# Mutations in a minibinder against a HAD family hydrolase

The target was a HAD family hydrolase from Bacillales.

Target sequence: MDSIIFDLDGTIWDSIDTVLVAWNSVIKEDDRKEGKLTRKDFEGTMGLQMDEISRRLFPDLTEEQRQQLVEECRKAEAHFLGIHGGELYENAEKVLEELSQKYKLFIVSNCQEGYIEVFYKYHKLEKYFLDFENPGRTGLSKGENIKLIIERNHLQPGICR

Starting minibinder sequence: MTEKEKKFLEDVEEILKLLQKLFENSKKYGGSLSFILVDSGFDIAVQVTVKNGEIELYWFKFN

Predicted complex (target, then binder):
């Protein structure tokens, strides 16, 4: 075995507190019957793509209203993460450093364009990873992005003719 | 089991040992640890998910 492709949220860091503050700074009383979002609300959405997340969190909005609100939330999220970062799991850098000595490391995560770059820049962890992808950049599924990383980085031996 | 498959499983065990600290933090924050192990000698990968201290493995083939 020679490569590890990491998920990001819930695997290397917990970004939920920063994301909550960011999204709650945008959400208005009329946007959600239950009021402001909580950590529990986000924990129920982990691993889902943004369109399903928005339908679960804002069921009373129209699709157009959800799209507009999510766009504003994404902008606030990128801004707040750039300033405050997320919470790295304990020993995350040490584990990444040790693994990078033996394995090629990558990130593929269901997130917006720019999200992984903010993680890299704030926490100074880019040096451990050879490549990354997300649907925000490619428009592809997580599985398709994993395949793209594998092909682009030549992780499949014997792909001949 | 072939020698290459045995080595792959030994690598999985070694990696999980190094990730043990992340597993404990996953419990603390209610998240689930997820990663994919790729062996360039096989046209397969293994998705590993750790949730509430339980390890789930999913095998899939590329192309």
């Amino acid at each position: 075995m020679d490569s590890i492709i990491f998920d990001l949220d819930g695997t290397i860091w917990d970004s939920i507190d920063t994301v909550l503050v960011a999204w709650n700074s945008v959400i208005k009383e009329d946007d959600r019957k239950e009021g402001k979002l909580t950590r529990k609300d986000f924990e129920g959405t982990m691993g889902l793509q943004m369109d399903e997340i928005s339908r679960r969190l804002f069921p009373d909005l129209t699709e157009e209203q959800r799209q507009q609100l999510v766009e504003e939330c994404r902008k606030a999220e990128a801004h707040f993460l750039g300033i405050h970062g997320g919470e790295l799991y304990e020993n995350a850098e040490k584990v990444l450093e040790e693994l990078s000595q033996k394995y090629k490391l990558f990130i593929v995560s269901n997130c917006q364009e720019g999200y992984i770059e903010v993680f890299y820049k704030y926490h100074k962890l880019e040096k451990y990873f050879l490549d990354f992808e997300n649907p925000g950049r490619t428009g592809l599924s997580k599985g398709e992005n994993i395949k793209l990383i594998i092909e682009r980085n030549h992780l499949q031996p014997g792909i001949c003719r | 089991m072939t020698e290459k498959e045995k080595k792959f499983l030994e690598d999985v065990e070694e990696i999980l040992k190094l990730l043990q600290k992340l597993f404990e933090n996953s419990k603390k924050y209610g998240g689930s640890l997820s990663f994919i192990l790729v062996d360039s000698g096989f046209d397969i990968a293994v998705q590993v998910t750790v949730k509430n201290g339980e390890i789930e493995l999913y095998w899939f083939k590329f192309n």

All structures and binding effects described here were computed, not measured.

## I36M+N63Q

What I36M+N63Q did, basically, was leave predicted binding as it was, so the starting sequence remained the working design. Like isoleucine, the binder's Met36 paired its strand backbone with target Ile5 and rested against Ile146. In a loop at the binder's end, Gln63 gave up asparagine's hydrogen bond to target Lys147 and only grazed Gln156. Strand pairing uses main-chain atoms, which may explain why it survived the side-chain swap.

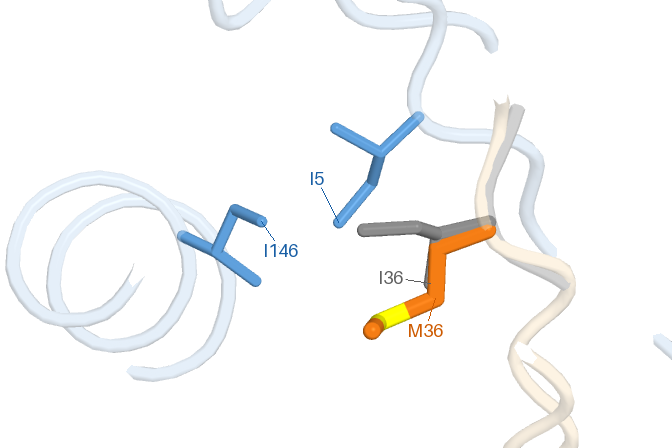
I36M beside target Ile5 and Ile146, with the old side chain in gray, the new one in orange and target residues in blue. Here and below, any dashes link polar atoms that lie close in one sampled model; a bond that most other predictions lack is treated as absent in the text.

## N25I

Against the working design, N25I likely tied on predicted binding, and it was not kept. Asn25, in the binder's helix, lay against target Tyr89 and Glu90 and hydrogen-bonded to the Glu90 backbone. Isoleucine kept the packing but could not form the bond, suggesting that the bond contributed little or that extra nonpolar surface compensated.

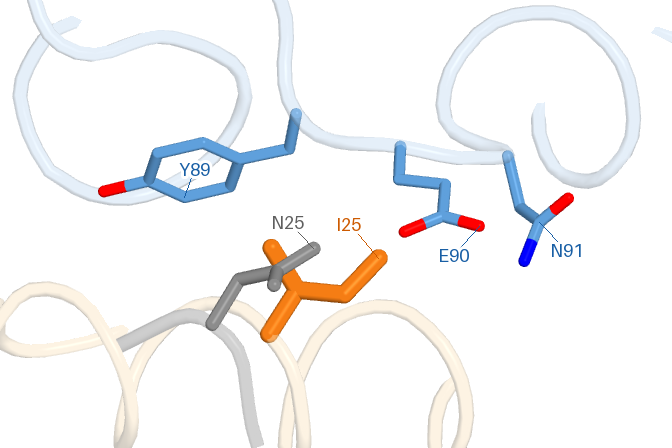
N25I with target Tyr89, Glu90 and Asn91.

## L18M

In silico, the L18M mutant's affinity was on par with that of the working design, which kept its leucine. The binder's helical Leu18 touched target Leu99, and the longer methionine reached Glu98 as well. Either hydrophobic side chain apparently served this patch.

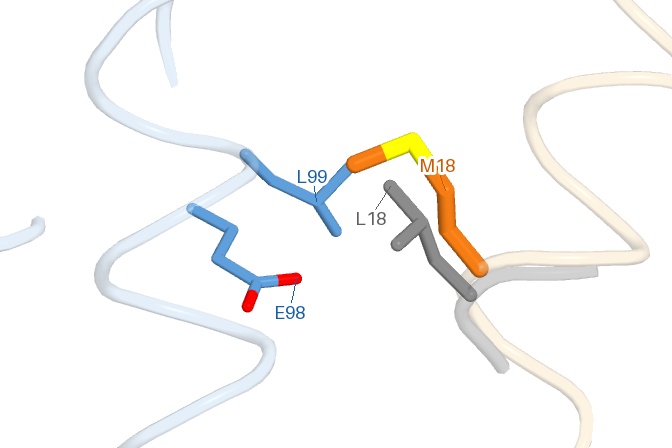
L18M with target Glu98 and Leu99.

## V38L

The prediction for V38L amounted to a neutral change, and valine stayed. This binder strand position kept its backbone hydrogen bonds to target Asp2 and Ser3 and its contact with Ile150. Leucine traded target Ile5 for Ser3 and Leu155, so the packing seems to have shifted without a net gain.

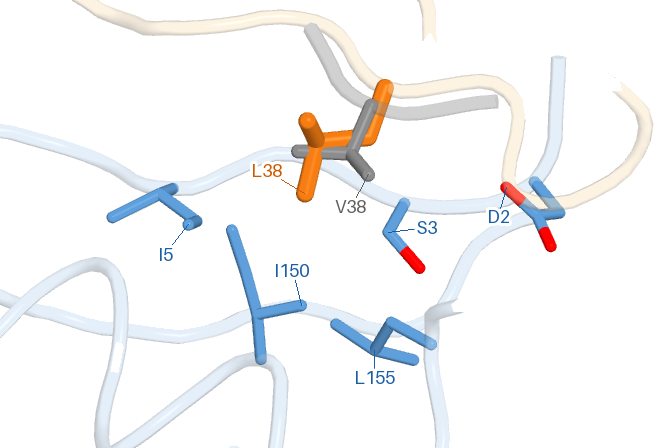
V38L among target Asp2, Ser3, Ile5, Ile150 and Leu155.

## Y29R+D39N

The binder with Y29R+D39N was expected to bind more avidly than the working design, and replaced it. In the binder's helix, Tyr29 had hydrogen-bonded to target Glu87; arginine formed a salt bridge there and still lay against Tyr89. In a binder loop, Asn39 stayed in contact with target Met1 but lost aspartate's hydrogen bond to its backbone. Binder Ser26 also gained a hydrogen bond to the backbone of target Gly10. A positive charge plausibly suited the acidic patch, although neither mutation was tested alone.

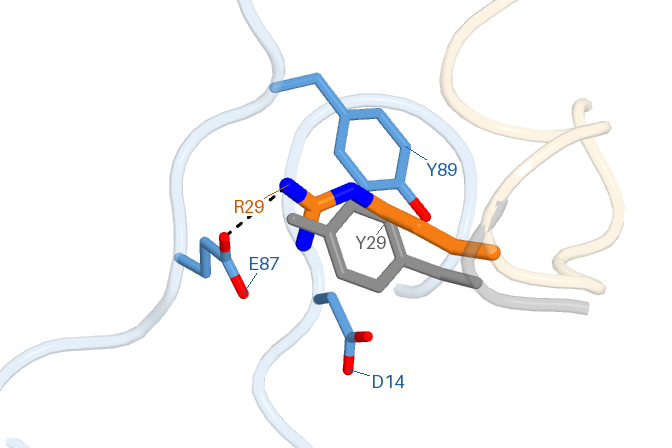
Y29R with target Asp14, Glu87 and Tyr89.

## N25E

What N25E did was boost predicted binding, and it was carried forward. Like the asparagine before it, Glu25 on the binder's helix lay against target Tyr89 and Glu90. It also brought a negative charge close to Glu90, which would ordinarily be unfavorable. The contacts did not explain this gain.

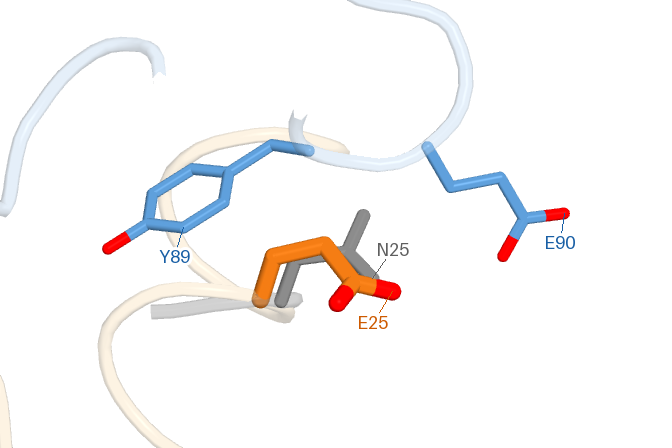
N25E with target Tyr89 and Glu90.

## K21R

Set against the working design, K21R came out as a likely tie in modelled binding and was left behind. Arginine preserved this binder helix position's contact with target Asn91 and added a salt bridge to Glu90. Such pairs often yield little, because both charges must give up favorable interactions with water.

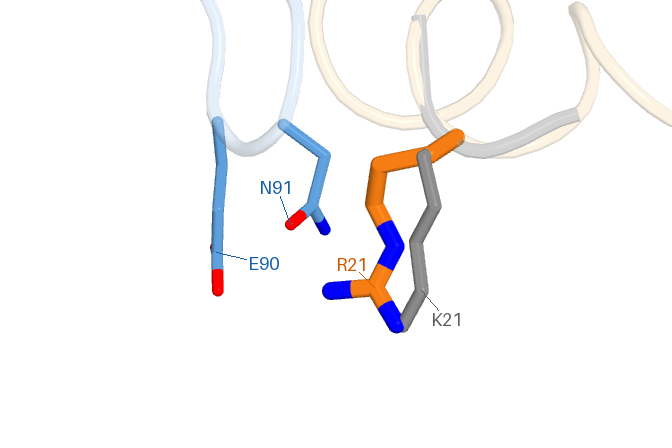
K21R with target Glu90 and Asn91.

## L33I

The computed affinity of the L33I mutant roughly matched that of the working design, so Leu33 remained. Both isomers rested against target Thr11 from the binder's strand, and the site seemed indifferent to where the side chain branched.

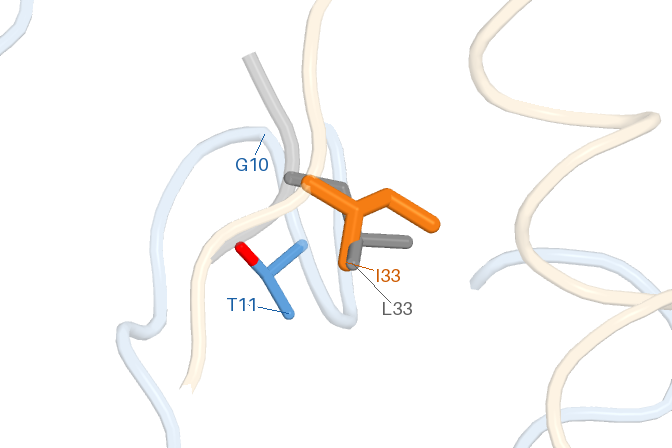
L33I with target Gly10 and Thr11.

## D11M

In summary, D11M was a predicted improvement, and it joined the working design. Asp11, in the binder's helix, had touched target Met1, whereas methionine lay against Asp2 and Tyr103. Nearby, binder Leu37 moved from target Ile4 to Tyr103, and binder Val38 lost its backbone bond to target Asp2. An uncharged, flexible side chain probably fitted better than a carboxylate beside an acid and an aromatic ring.

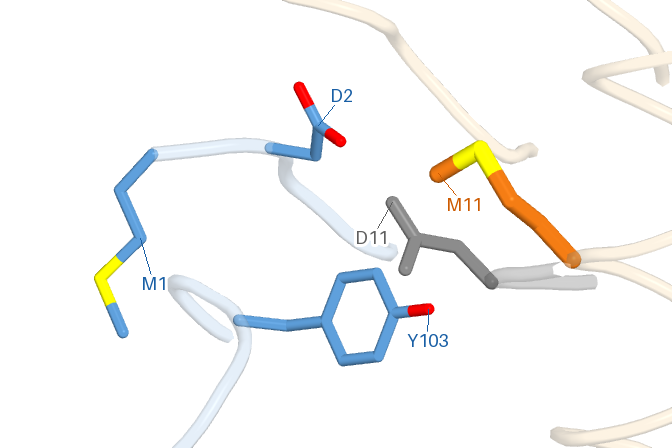
D11M with target Met1, Asp2 and Tyr103.

## S26A

The binder with S26A was expected to hold the target less tightly than the working design, and serine was retained. From the binder's helix, Ser26 hydrogen-bonded to the backbone of target Gly10 and sat against Tyr89. Alanine, lacking the hydroxyl, scarcely reached either residue. That small polar group therefore appeared to be a useful anchor.

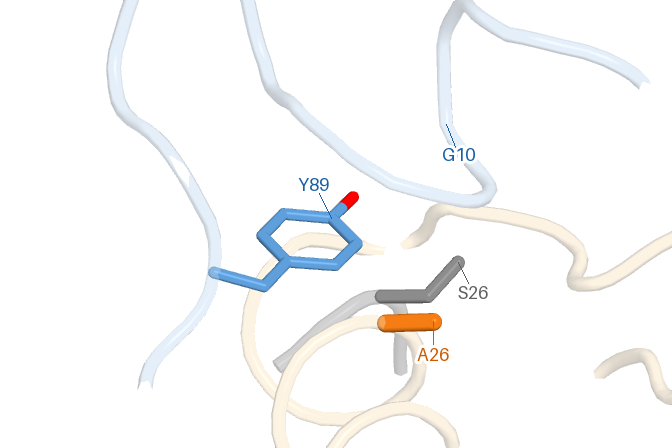
S26A with target Gly10 and Tyr89.

## S26F+S40A

The effect of S26F+S40A was to reduce predicted binding sharply, and both mutations were dropped. The binder's Phe26 touched target Tyr89 but could not bond to Gly10. Binder Arg29 also lost a salt bridge it had by then formed with target Asp14, and binder Leu19 lost contact with target Phe6. In the binder's loop, Ala40 kept the backbone bond to target Asp2 and added contact with Pro157. The bulky ring may have disturbed the seating of the helix, though S40A could not be excluded as a cause.

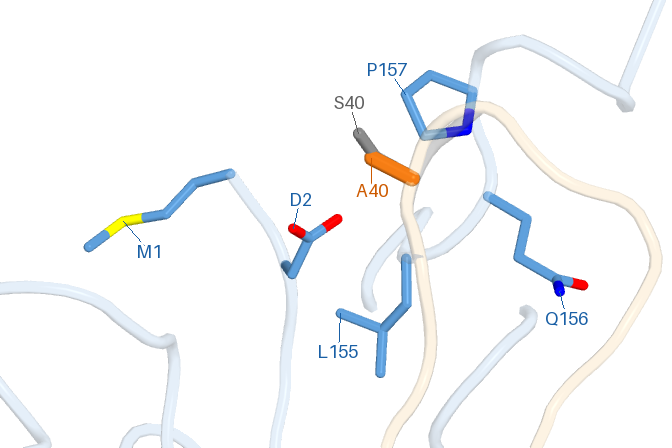
S40A with target Met1, Asp2, Leu155, Gln156 and Pro157.

## L22Q

Against the working design, L22Q likely drew level on predicted binding, and it was not adopted. The binder's helical Leu22 nestled among target Tyr89, Ala92 and Val95. Glutamine kept only Tyr89 of these but hydrogen-bonded to the backbone of target Glu90, perhaps offsetting the lost hydrophobic contact.

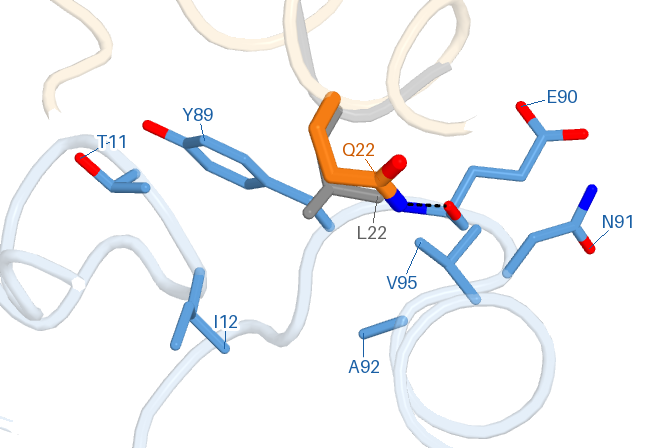
L22Q among target residues including Tyr89, Glu90, Ala92 and Val95.

## L18V+S40E

In silico, the affinity of the L18V+S40E mutant improved over the working design, and both mutations were kept. On the binder's helix, Val18 touched target Val95, Glu98 and Leu99, where leucine had met only Leu99. In the binder's loop, Glu40 retained the backbone bond to target Asp2, added a hydrogen bond to the Met1 backbone, and lay against Met1 and Pro157. These gains apparently outweighed placing another acid near Asp2, but the credit could not be divided between the mutations.

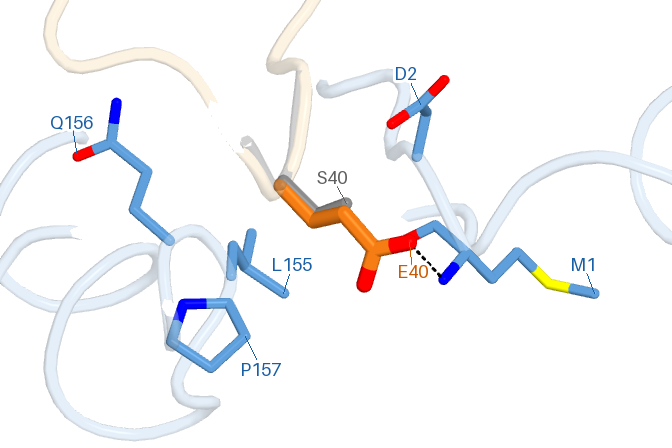
S40E with target Met1, Asp2, Leu155, Gln156 and Pro157.

## V18N

The computed verdict on V18N was a setback, so valine stayed. Asparagine at this binder helix position touched target Leu99 but no longer Val95 or Glu98. Leucine, methionine and valine had all been accommodated here, which suggested that a polar amide was a poor match for this largely nonpolar patch.

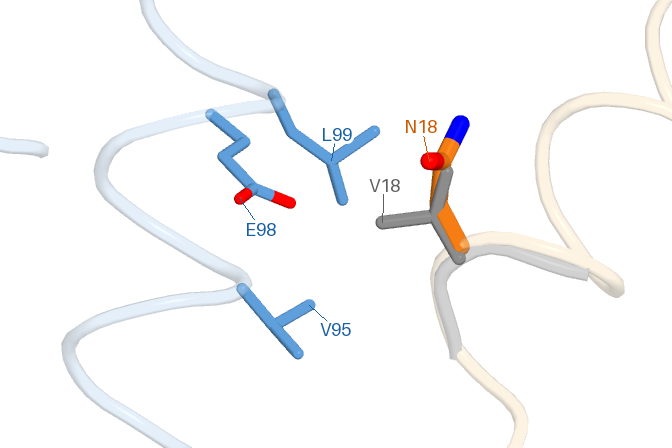
V18N with target Val95, Glu98 and Leu99.

## D43G

The D43G mutant was predicted to bind less avidly than the working design and was discarded. Asp43, in a binder loop, rested against target Ile159, while glycine merely brushed Pro157. Binder Phe42 lost its backbone hydrogen bond to target Gln156, and binder Val38 lost contact with target Leu155 and Gln156. Removing the side chain may have let the loop settle differently.

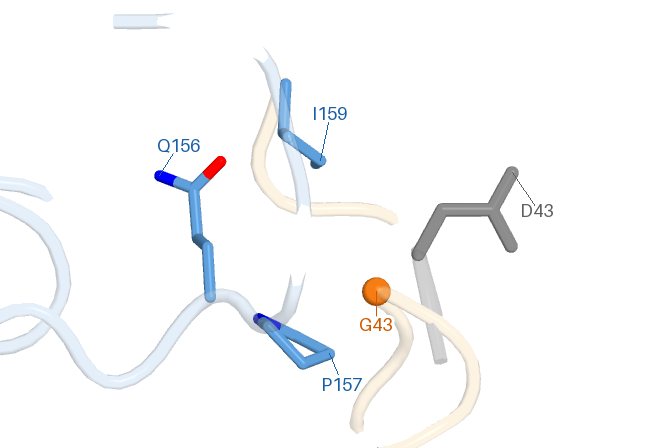
D43G with target Gln156, Pro157 and Ile159.

## L22K+I44M

What L22K+I44M did, in essence, was weaken modelled binding, and neither mutation was kept. On the binder's helix, Lys22 left target Ala92 and Val95, touching Thr11 and Tyr89 and bonding to the Gly10 backbone. Binder loop residue 44 hardly reached target Gln156 as either isoleucine or methionine. Since neutral glutamine had been tolerated at position 22, a charge in that nonpolar site was a plausible cause, though it was not isolated.

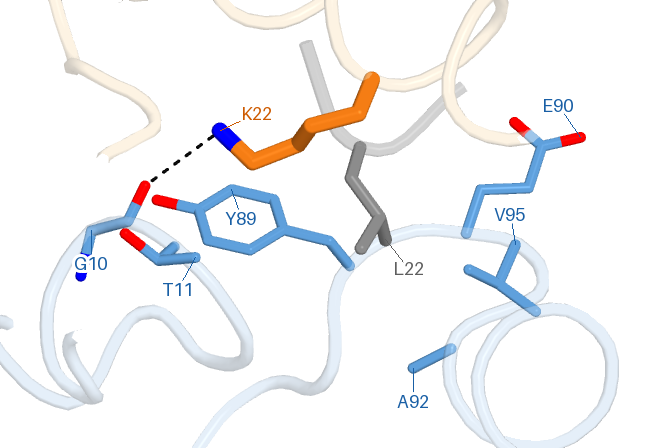
L22K among target Gly10, Thr11, Tyr89, Glu90, Ala92 and Val95.

## D43Y

Against the working design, D43Y likely lost on predicted binding, and aspartate remained. Tyrosine kept the binder loop's contact with target Ile159 and added Gly158. Elsewhere, however, binder Val18, Val38 and Phe62 parted from target Val95, Leu155 and Ile146, respectively. With both glycine and tyrosine faring worse, aspartate may have supported a loop shape that favored packing beyond its own site.

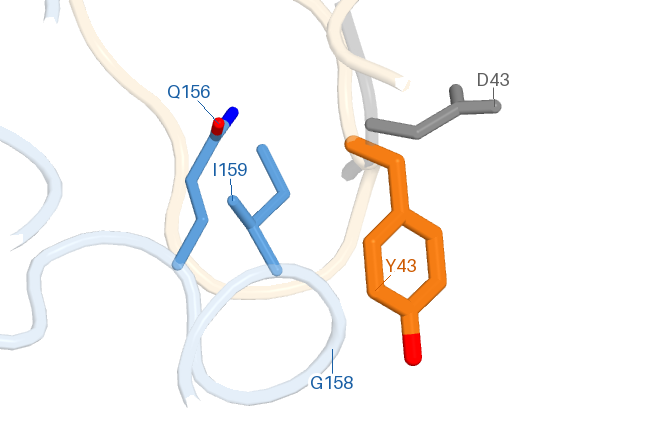
D43Y with target Gln156, Gly158 and Ile159.

## N63E

The N63E mutant's calculated affinity was about equal to that of the working design, which went unchanged. The binder's terminal Asn63 by now made only glancing contact with target Lys147. Glu63 formed a backbone hydrogen bond with that lysine but no salt bridge, and a chain end may be too mobile to contribute much.

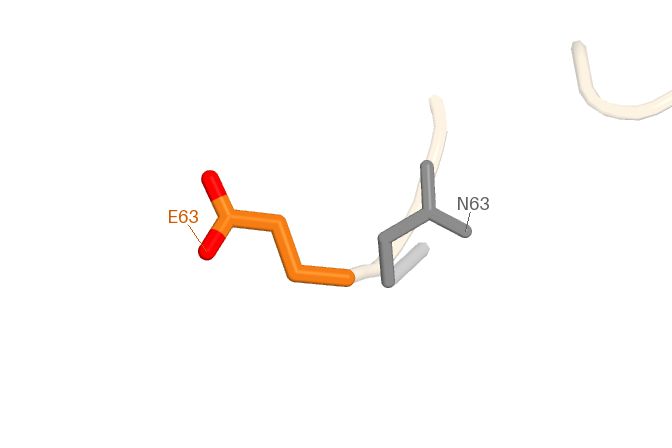
N63E, with no target residue near enough to be drawn.

## G31H

In sum, G31H was a computed improvement, and it entered the working design. Gly31, in the loop between the binder's helix and strand, had made no steady contact with the target. Histidine reached target Gly10, Glu43 and Met46 and hydrogen-bonded to Glu43 and Tyr89. Its ring offers both a flat packing surface and polar nitrogens, which probably let it extend the interface into this mixed patch.

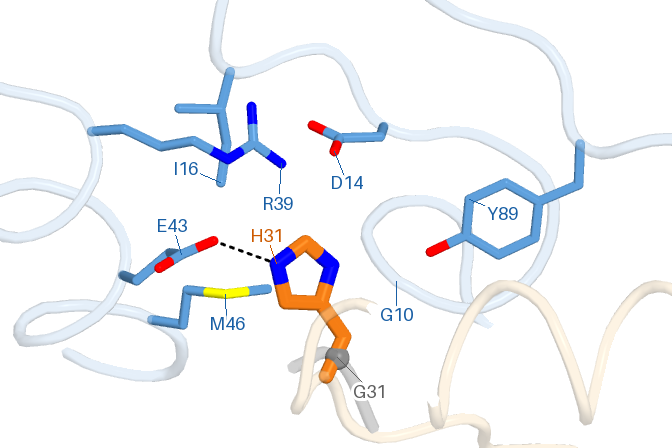
G31H among target residues including Gly10, Glu43, Met46 and Tyr89.

## The final design and what the target wants

The best design carried D11M+L18V+N25E+Y29R+G31H+D39N+S40E. It was predicted to bind far better than the starting design, and its interface was modelled with confidence.

Final sequence: MTEKEKKFLEMVEEILKVLQKLFEESKKRGHSLSFILVNEGFDIAVQVTVKNGEIELYWFKFN

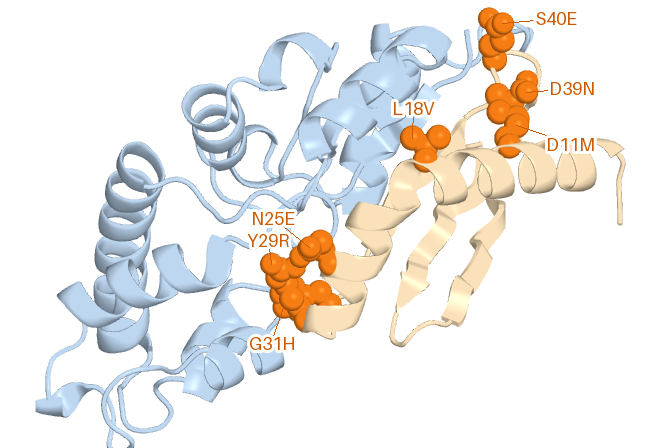
The whole final complex, with the target in pale blue, the binder in pale orange and the side chains that differ from the start as orange spheres.

The predictions favored a binder that paired a strand with the target's backbone, through binder Ser34, Ile36 and Val38, and laid a helix alongside it. Swaps among similar hydrophobic side chains at binder positions 33, 36 and 38 changed little. On the helix, the models favored methionine over aspartate at 11, a nonpolar residue at 18 and, less certainly, an uncharged one at 22.

Around target Gly10 and Tyr89, the preferred binder residues were polar: serine at 26 for its hydrogen bond, histidine at 31 for packing and bonding, and glutamate at 25 for reasons that stayed unclear. Binder Arg29, facing target Asp14 and Glu87, and binder Glu40, against target Met1, also belonged to the favored design, though each arrived with a partner mutation.

The predictions argued against removing the binder's hydroxyl at 26, placing asparagine at 18, or exchanging Asp43 for glycine or tyrosine. On the weaker evidence of paired mutations, they also disfavored a bulky ring at 26 and lysine at 22.